Designing a nanobody against a DUF960 protein

The target is a DUF960 domain-containing protein from Lachnospiraceae, and the sequence shown may be just one domain of it. The binder is a 123-residue nanobody. All structures and effects here are predictions, and none rests on a measurement.

Target sequence: MKIQRYMTKGIQENLPIQLQFALWELQMNLRATEKDIDYLQVYRLSTIVKDSKTFQVIHHEAEKPKYSAVYCLEAEISVKDKIYIITDNYEDSLVETMLFASEY

Starting nanobody: QVQLVESGGGLVQAGGSLRLSCAASGATFSTEAMTWFRQAPGKEREFVAAVGPLGITTTYLPSVKGRFTISRDNAKNTVYLQMSSLKPEDTAVYYCGGADMENYGDVDGIDYWGQGTQVTVSS

Here is the predicted structure of the unmutated complex.
């Protein structure tokens, strides 16, 4: 099974590259550790400030089967948005595409 | 060429702790998952723990979860395995390895290995 991974122009131009790498690590870990995953993976990005430091919070969620995890990264620049990684199944391959929810 | 050198093994009493280190040389450390396997005498290598390239994801053999902690320091090209509450059954040679995120759990999917460090846990 080959997995091909793509990002929209919107992601490439507007999501900080460190977050692009982080979301791909989370998605790859999901496939490495979960037997069955939803075609739609939701990454809700939020910001918290604690002790004058900014943190990027990532809520990773899916519905069928249910999945939920939270990650927190110290960040100089944080993003508030909703990102999807969507899987399209083909006979001999999978395609995963990262996009803003607003692009869907 | 990538080379991995493990250190920190030794003899420890049951219930004790050790910290293993794996120093990497070469270009690909920061782009790969890093993993620890172990091999007891007469047995096959078994997966122990893995950490993703950014250090934000970890995976553990169920029997060591809660007792072992894997981490990495990409500035030092080093991966660590903090072992606590050690048991005689943890006695093995511990090997560091590197792999793509999708292959880190299989011995055959490991791209390169270290030479190993012995851990012996006495009762």
């Amino acid at each position: 099974m080959k997995i091909q991974r793509y990002m929209t122009k919107g992601i490439q131009e507007n999501l900080p590259i460190q977050l692009q790498f982080a979301l791909w690590e989370l998605q790859m870990n999901l496939r490495a550790t979960e037997k069955d995953i939803d075609y739609l993976q939701v990454y809700r990005l939020s910001t918290i400030v604690k002790d004058s430091k900014t943190f990027q919070v990532i809520h990773h969620e899916a519905e069928k089967p249910k999945y939920s995890a939270v990650y927190c990264l110290e960040a100089e620049i944080s993003v508030k948005d909703k990102i999807y990684i969507i899987t399209d199944n083909y006979e001999d391959s999978l395609v995963e595409t990262m996009l803003f929810a607003s692009e869907y | 060429q990538v080379q991995l050198v493990e250190s920190g093994g030794g003899l420890v009493q049951a219930g004790g702790s050790l910290r293993l280190s794996c120093a990497a040389s070469g270009a690909t450390f920061s782009t790969e998952a890093m993993t620890w396997f172990r091999q007891a005498p007469g047995k096959e290598r078994e997966f122990v723990a893995a950490v993703g390239p950014l250090g934000i994801t970890t995976t553990y053999l169920p029997s060591v979860k809660g007792r072992f902690t894997i981490s990495r320091d990409n500035a030092k090209n080093t991966v660590y395995l903090q072992m606590s509450s050690l048991k005689p059954e943890d006695t093995a040679v511990y090997y560091c390895g590197g792999a793509d995120m999708e292959n880190y759990g299989d011995v055959d999917g490991i791209d390169y290995w270290g030479q190993g460090t012995q851990v012996t846990v006495s009762s």

The site is mostly helical, taking in target residues Q18, F21, A22, W24, E25, L26, M28, N29, A32 and T33, with R5, Y71 and L73 on strands. The nanobody meets it mainly through two loops, CDR2 (positions in the 50s) and CDR3 (around 100). Numbering runs sequentially along each chain and follows no antibody scheme. Each trial mutates the incumbent, the best nanobody so far, and is compared with it.

Trial 1. The mutations are L54T in CDR2 and G105F in CDR3. Binder L54 rests against target F21, A22 and E25 and makes a backbone hydrogen bond to E25, while G105 has no steady contact. Predicted affinity increases, and this design becomes the incumbent. T54 gives up A22 but adds a second hydrogen bond to E25, and F105 takes over target A32 from binder Y104. Binder I56 reaches target Y71, though it loses A22 and its backbone bond to E25. Either the hydroxyl beside a carboxylate or the new ring on a nonpolar patch could explain the gain.

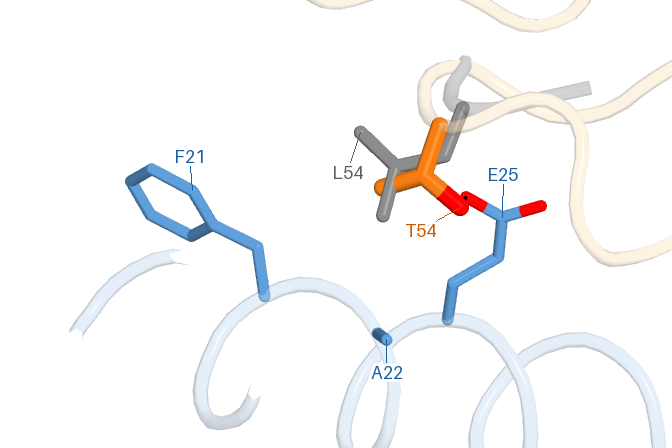
L54T beside target F21, A22 and E25, with the old side chain gray, the new one orange and target residues blue. These views use one predicted model apiece and draw its polar contacts as dashes; the text counts only contacts that most of the models share.

Trial 2. T54L is combined with T59H and N103Y. Binder T54 lies against target F21 and bonds twice to E25, T59 only grazes target N29 and T33, and N103 has no lasting contact. Predicted affinity decreases sharply. The binder has no reliable placement, so there are no new contacts to interpret. Losing the threonine's hydroxyl may matter, but this trial alone cannot separate the mutations.

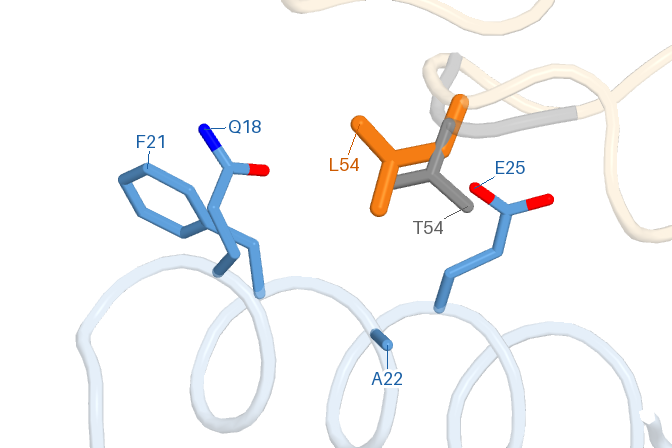
T54L with target Q18, F21, A22 and E25.

Trial 3. T59H and N103Y are made with T54 kept, again replacing one residue that skims target N29 and T33 and one without a steady partner. Predicted affinity is essentially unchanged, and the incumbent stays. H59 hydrogen-bonds to target N29, while Y103 finds no stable contact. Binder Y104 loses its own bond to N29 and binder E102 its salt bridge to target R5, so gains and losses may cancel. Comparison with trial 2 shows that T54L is costly in this background.

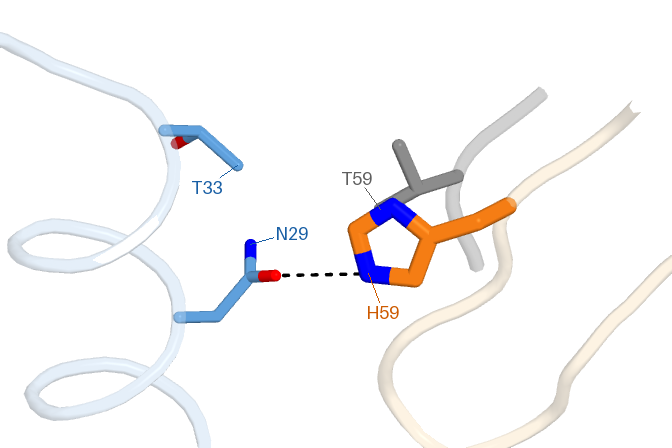
T59H with target N29 and T33.

Trial 4. Next come P53G and T54V. Binder P53 leans on target E25, and T54 contacts F21 and bonds to E25. The result is a decrease in predicted affinity. V54 touches target F21, A22 and E25 and keeps the backbone bond, and binder G53 and I56 add backbone bonds to E25. Valine has threonine's shape without its hydroxyl, however, and glycine is far more flexible than proline. A lost side-chain bond or a looser loop may outweigh the additions.

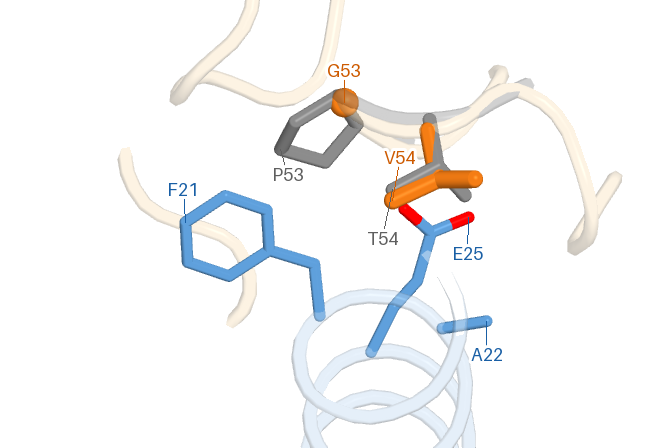
T54V and P53G with target F21, A22 and E25.

Trial 5. I56M is paired with Y104I. Binder I56 nestles against target E25, L26, Y71 and L73, and Y104 hydrogen-bonds to target N29. Predicted affinity decreases. M56 keeps L26, Y71 and L73 but trades E25 for A22, and I104 makes no steady contact. Binder T54 also slips off target F21, and binder M101 off E25. Flexible methionine may seat CDR2 less well than branched isoleucine, though the lost bond to N29 could contribute.

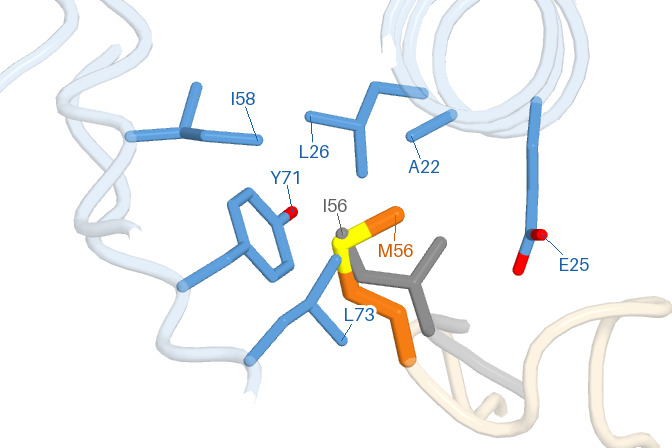
I56M among target A22, E25, L26, I58, Y71 and L73.

Trial 6. I56A and Y104S shrink the same two residues, the isoleucine against target E25, L26, Y71 and L73 and the tyrosine bonded to N29. A large decrease in predicted affinity follows, and the pose becomes uncertain. Alanine is probably too short to fill the hydrophobic patch, although its effect is not separated from that of the serine.

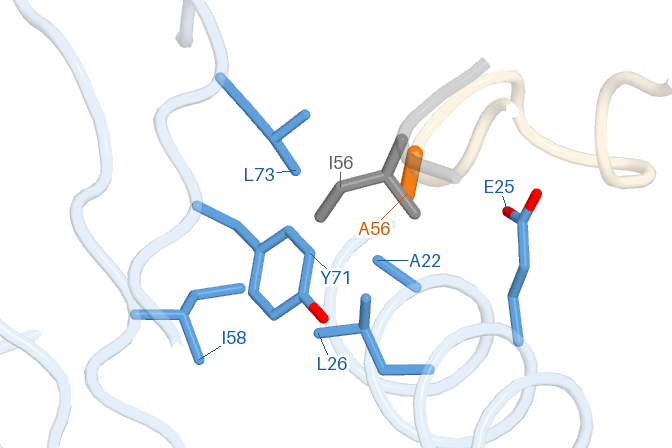
I56A among target A22, E25, L26, I58, Y71 and L73.

Trial 7. The mutations are T54L and F105R. Binder T54 engages target F21 and E25, and F105 covers target A32. Predicted affinity decreases. L54 regains A22 but loses the side-chain bond to E25, and R105 only brushes A32 and T33. Binder I56 shifts from target Y71 to A22, and binder Y104 returns to A32. The interface thus resembles the starting one, probably because both changes from trial 1 are gone, and a charged arginine seems a poor cover for alanine.

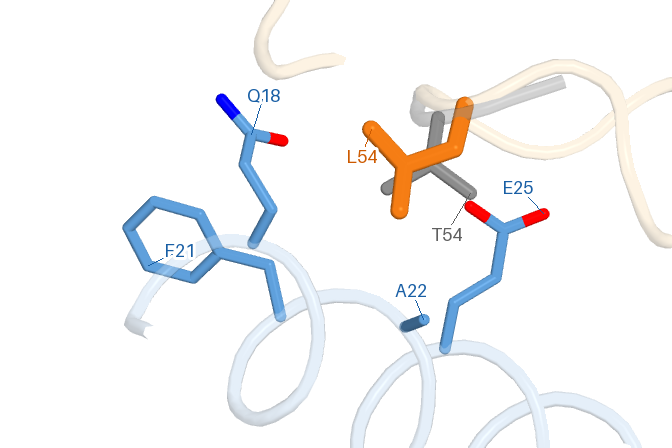
T54L next to target Q18, F21, A22 and E25.

Trial 8. T54H comes with M101I. Binder T54 sits on target F21 and E25, while M101 lies along target E25, M28 and N29. Predicted affinity decreases steeply, with no dependable pose. A rigid histidine ring may not fit where threonine does, or branched isoleucine may be unable to follow the helix as methionine can.

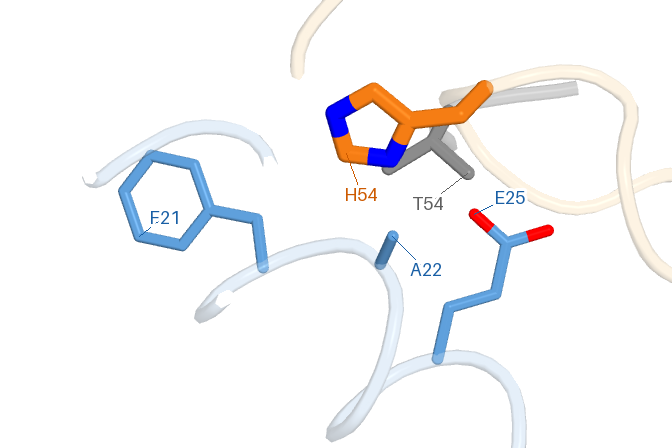
T54H with target F21, A22 and E25.

Trial 9. G55D and T57V both alter CDR2. Binder G55 scarcely meets target E25, whereas T57 bonds to it through backbone and side chain and also touches L26 and N29. Here predicted affinity decreases. V57 keeps the backbone bond but loses the other bond and L26, and D55 remains marginal. Removing a hydroxyl from E25 while placing a negative charge near it plausibly costs more than binder E102 gains by reaching target M28.

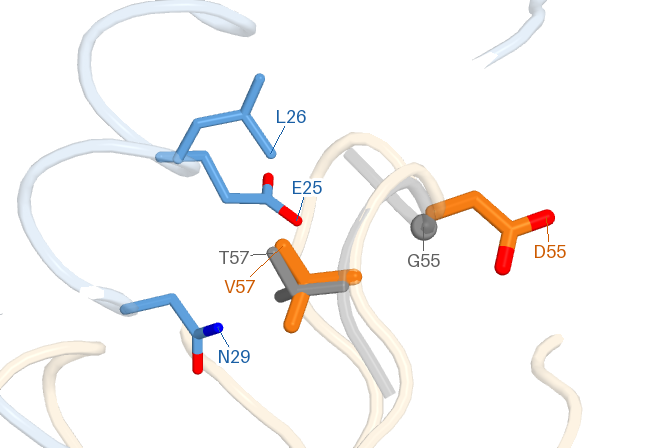
T57V and G55D with target E25, L26 and N29.

Trial 10. G55P is tried with I56N. Binder G55 is at the fringe of target E25, and I56 presses on E25, L26, Y71 and L73. The decrease in predicted affinity is large, and no trustworthy pose emerges. Asparagine would put a polar amide into a mostly hydrophobic patch, and proline may forbid the turn that glycine allows.

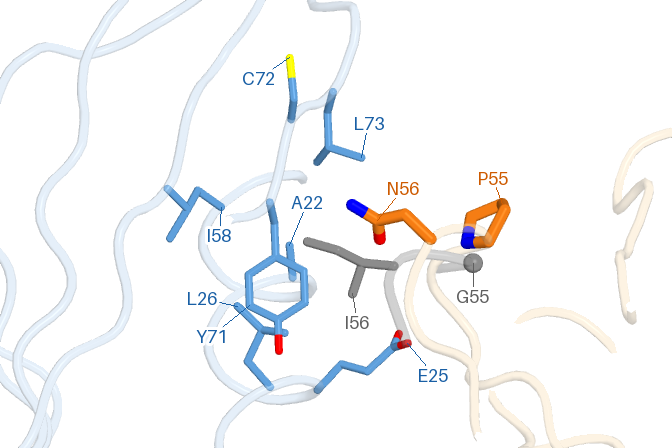
I56N and G55P overlaid on the incumbent's pose, with target residues including E25, L26, Y71 and L73.

Trial 11. T54L, G55S and T59H are made together. Binder T54 contacts target F21 and bonds twice to E25, G55 grazes E25, and T59 grazes N29 and T33. Predicted affinity decreases greatly, and the binder's position is unresolved. As in trial 2, the missing hydroxyl at 54 is a candidate cause.

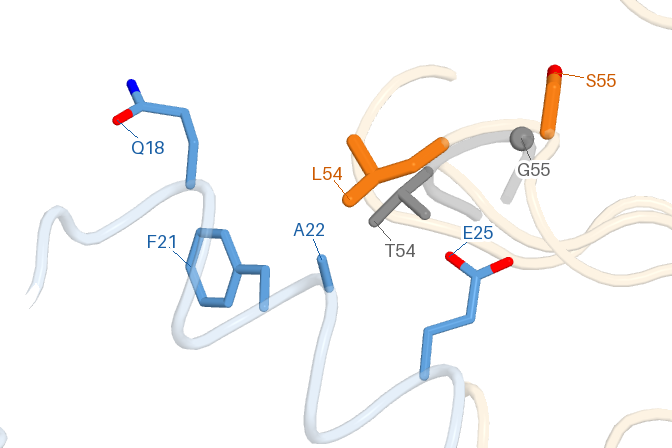
T54L and G55S with target Q18, F21, A22 and E25.

Trial 12. G55S and T59H are made with T54 kept. Both old residues are peripheral, G55 near target E25 and T59 near N29 and T33. Predicted affinity increases, giving a new incumbent. H59 takes over the hydrogen bond to target N29 from binder Y104, binder T57 loses target L26, and S55 hardly touches E25. These contacts do not readily explain the gain, and serine may act on loop shape. Set beside trial 11, this again shows a cost for T54L.

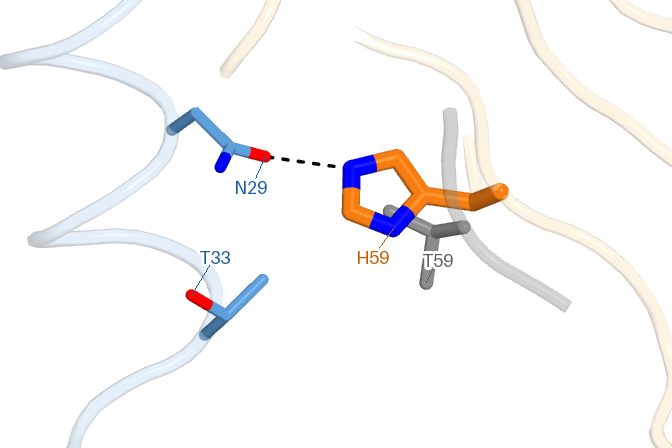
T59H beside target N29 and T33.

Trial 13. The mutations are G52T, I56A and T57D. Binder G52 just reaches target E25, I56 fills the patch by L26, Y71 and L73, and T57 bonds twice to E25. Predicted affinity decreases by a wide margin, leaving no credible pose. Each change has a possible cost: threonine may crowd the loop, alanine would leave a cavity, and aspartate would face a like charge.

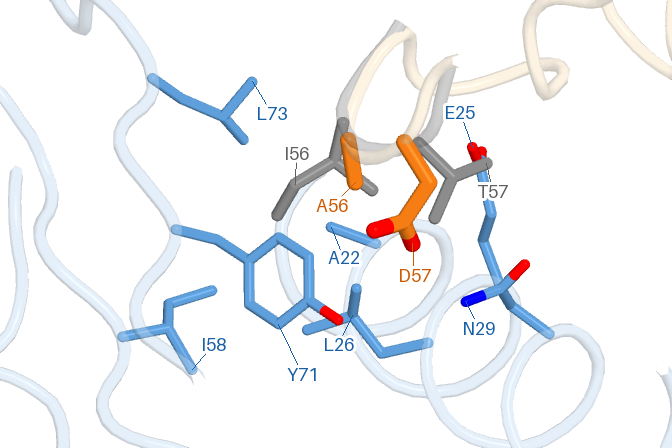
I56A and T57D overlaid on the incumbent's pose, with target residues including E25, L26, N29, Y71 and L73.

Trial 14. G52K, T57K and M101F replace the glycine bordering target E25, the threonine bonded to it and the methionine along E25, M28 and N29. There is a large decrease in predicted affinity, and the binder cannot be placed with confidence. Lysine complements glutamate in charge, but these bulkier side chains may simply lack room against the helix.

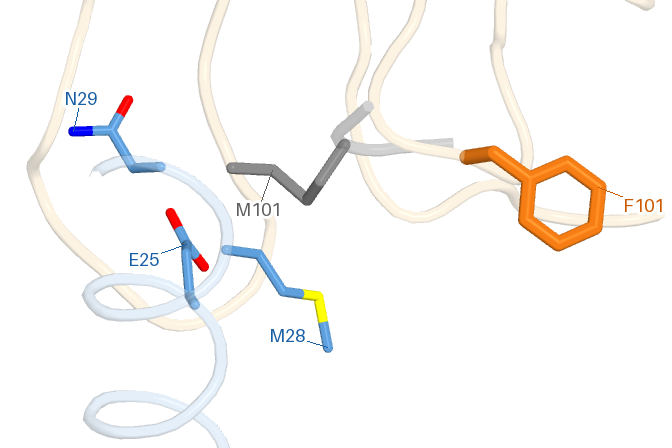
M101F overlaid on the incumbent's pose, with target E25, M28 and N29.

Trial 15. T54L is joined by N103Y and Y104S. Binder T54 now touches target F21, A22 and E25 and bonds twice to E25, N103 has no steady contact, and Y104 only skims N29 and T33. Predicted affinity increases, and this design takes over as incumbent. Y103 lies across target M28, N29 and A32, while S104 has no stable partner. L54 covers F21 and A22 and keeps the backbone bond to E25. Binder I56 regains its own backbone bond to E25, binder P53 reaches M28, and binder M101 leaves E25 and N29. Trial 11 differs only in lacking the two CDR3 mutations, so together they make the difference. Perhaps shrinking 104 lets Y103 reach the helix, as it does not in trial 3.

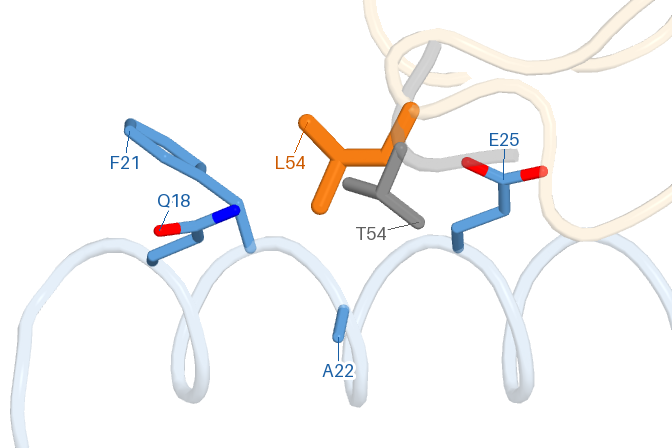
T54L against target Q18, F21, A22 and E25.

Trial 16. A33W in CDR1 is paired with F105E. Binder A33 makes only a glancing contact with target M28, and F105 rests on target A32. Predicted affinity decreases markedly, and no convincing pose remains. Tryptophan may be too large for the space, and glutamate replaces a nonpolar contact with a charge.

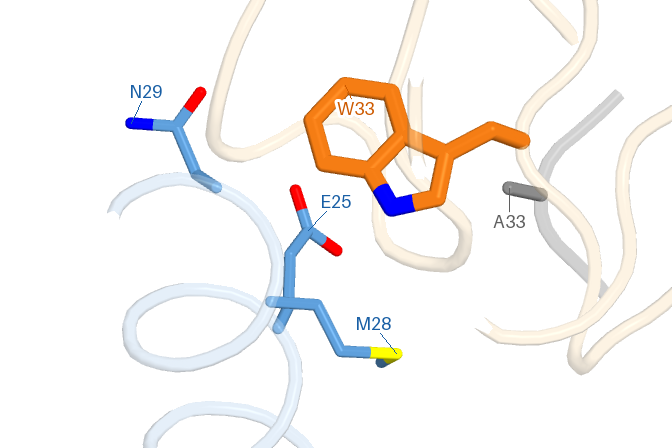
A33W with target E25, M28 and N29.

The best design overall is that of trial 15, with far higher predicted affinity than the start and a confidently modelled interface. It carries G55S, T59H, N103Y, Y104S and G105F, with position 54 back at leucine.

Final nanobody: QVQLVESGGGLVQAGGSLRLSCAASGATFSTEAMTWFRQAPGKEREFVAAVGPLSITTHYLPSVKGRFTISRDNAKNTVYLQMSSLKPEDTAVYYCGGADMEYSFDVDGIDYWGQGTQVTVSS

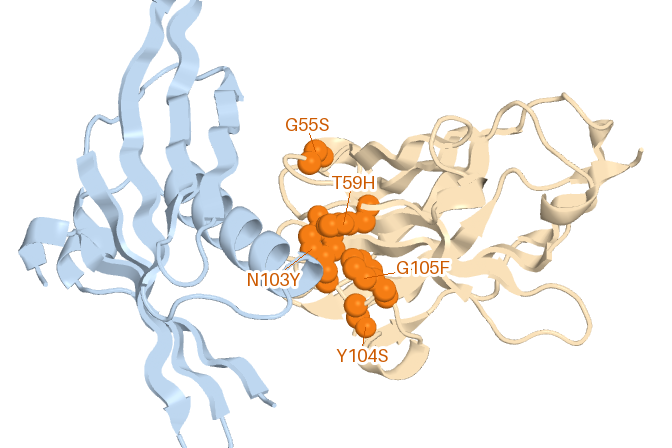
The final complex, with the target pale blue, the binder pale orange and side chains that differ from the start as orange spheres.

The predictions favor a CDR2 built around target E25, with backbone hydrogen bonds from binder 54, 56 and 57, a threonine hydroxyl at 57 and proline alongside at 53. They favor isoleucine at binder 56, against target A22, L26, Y71 and L73. Binder 54 covers target F21 and depends on context: threonine does better in the earlier backgrounds, while leucine works with the remodelled CDR3.

Farther along the helix, the favored design has histidine at binder 59 bonding to target N29, and aromatic rings at 103 and 105 over target M28, N29 and A32, with a small serine between them. Binder M101 ends up against target W24, its backbone bonded to target R5.

The changes to avoid, with the caution that each is tested only alongside others, are small or polar residues at binder 56, acids near target E25, loss of the hydroxyl at binder 57, added bulk at 33 or 52, isoleucine or phenylalanine at 101, and a charge at 105.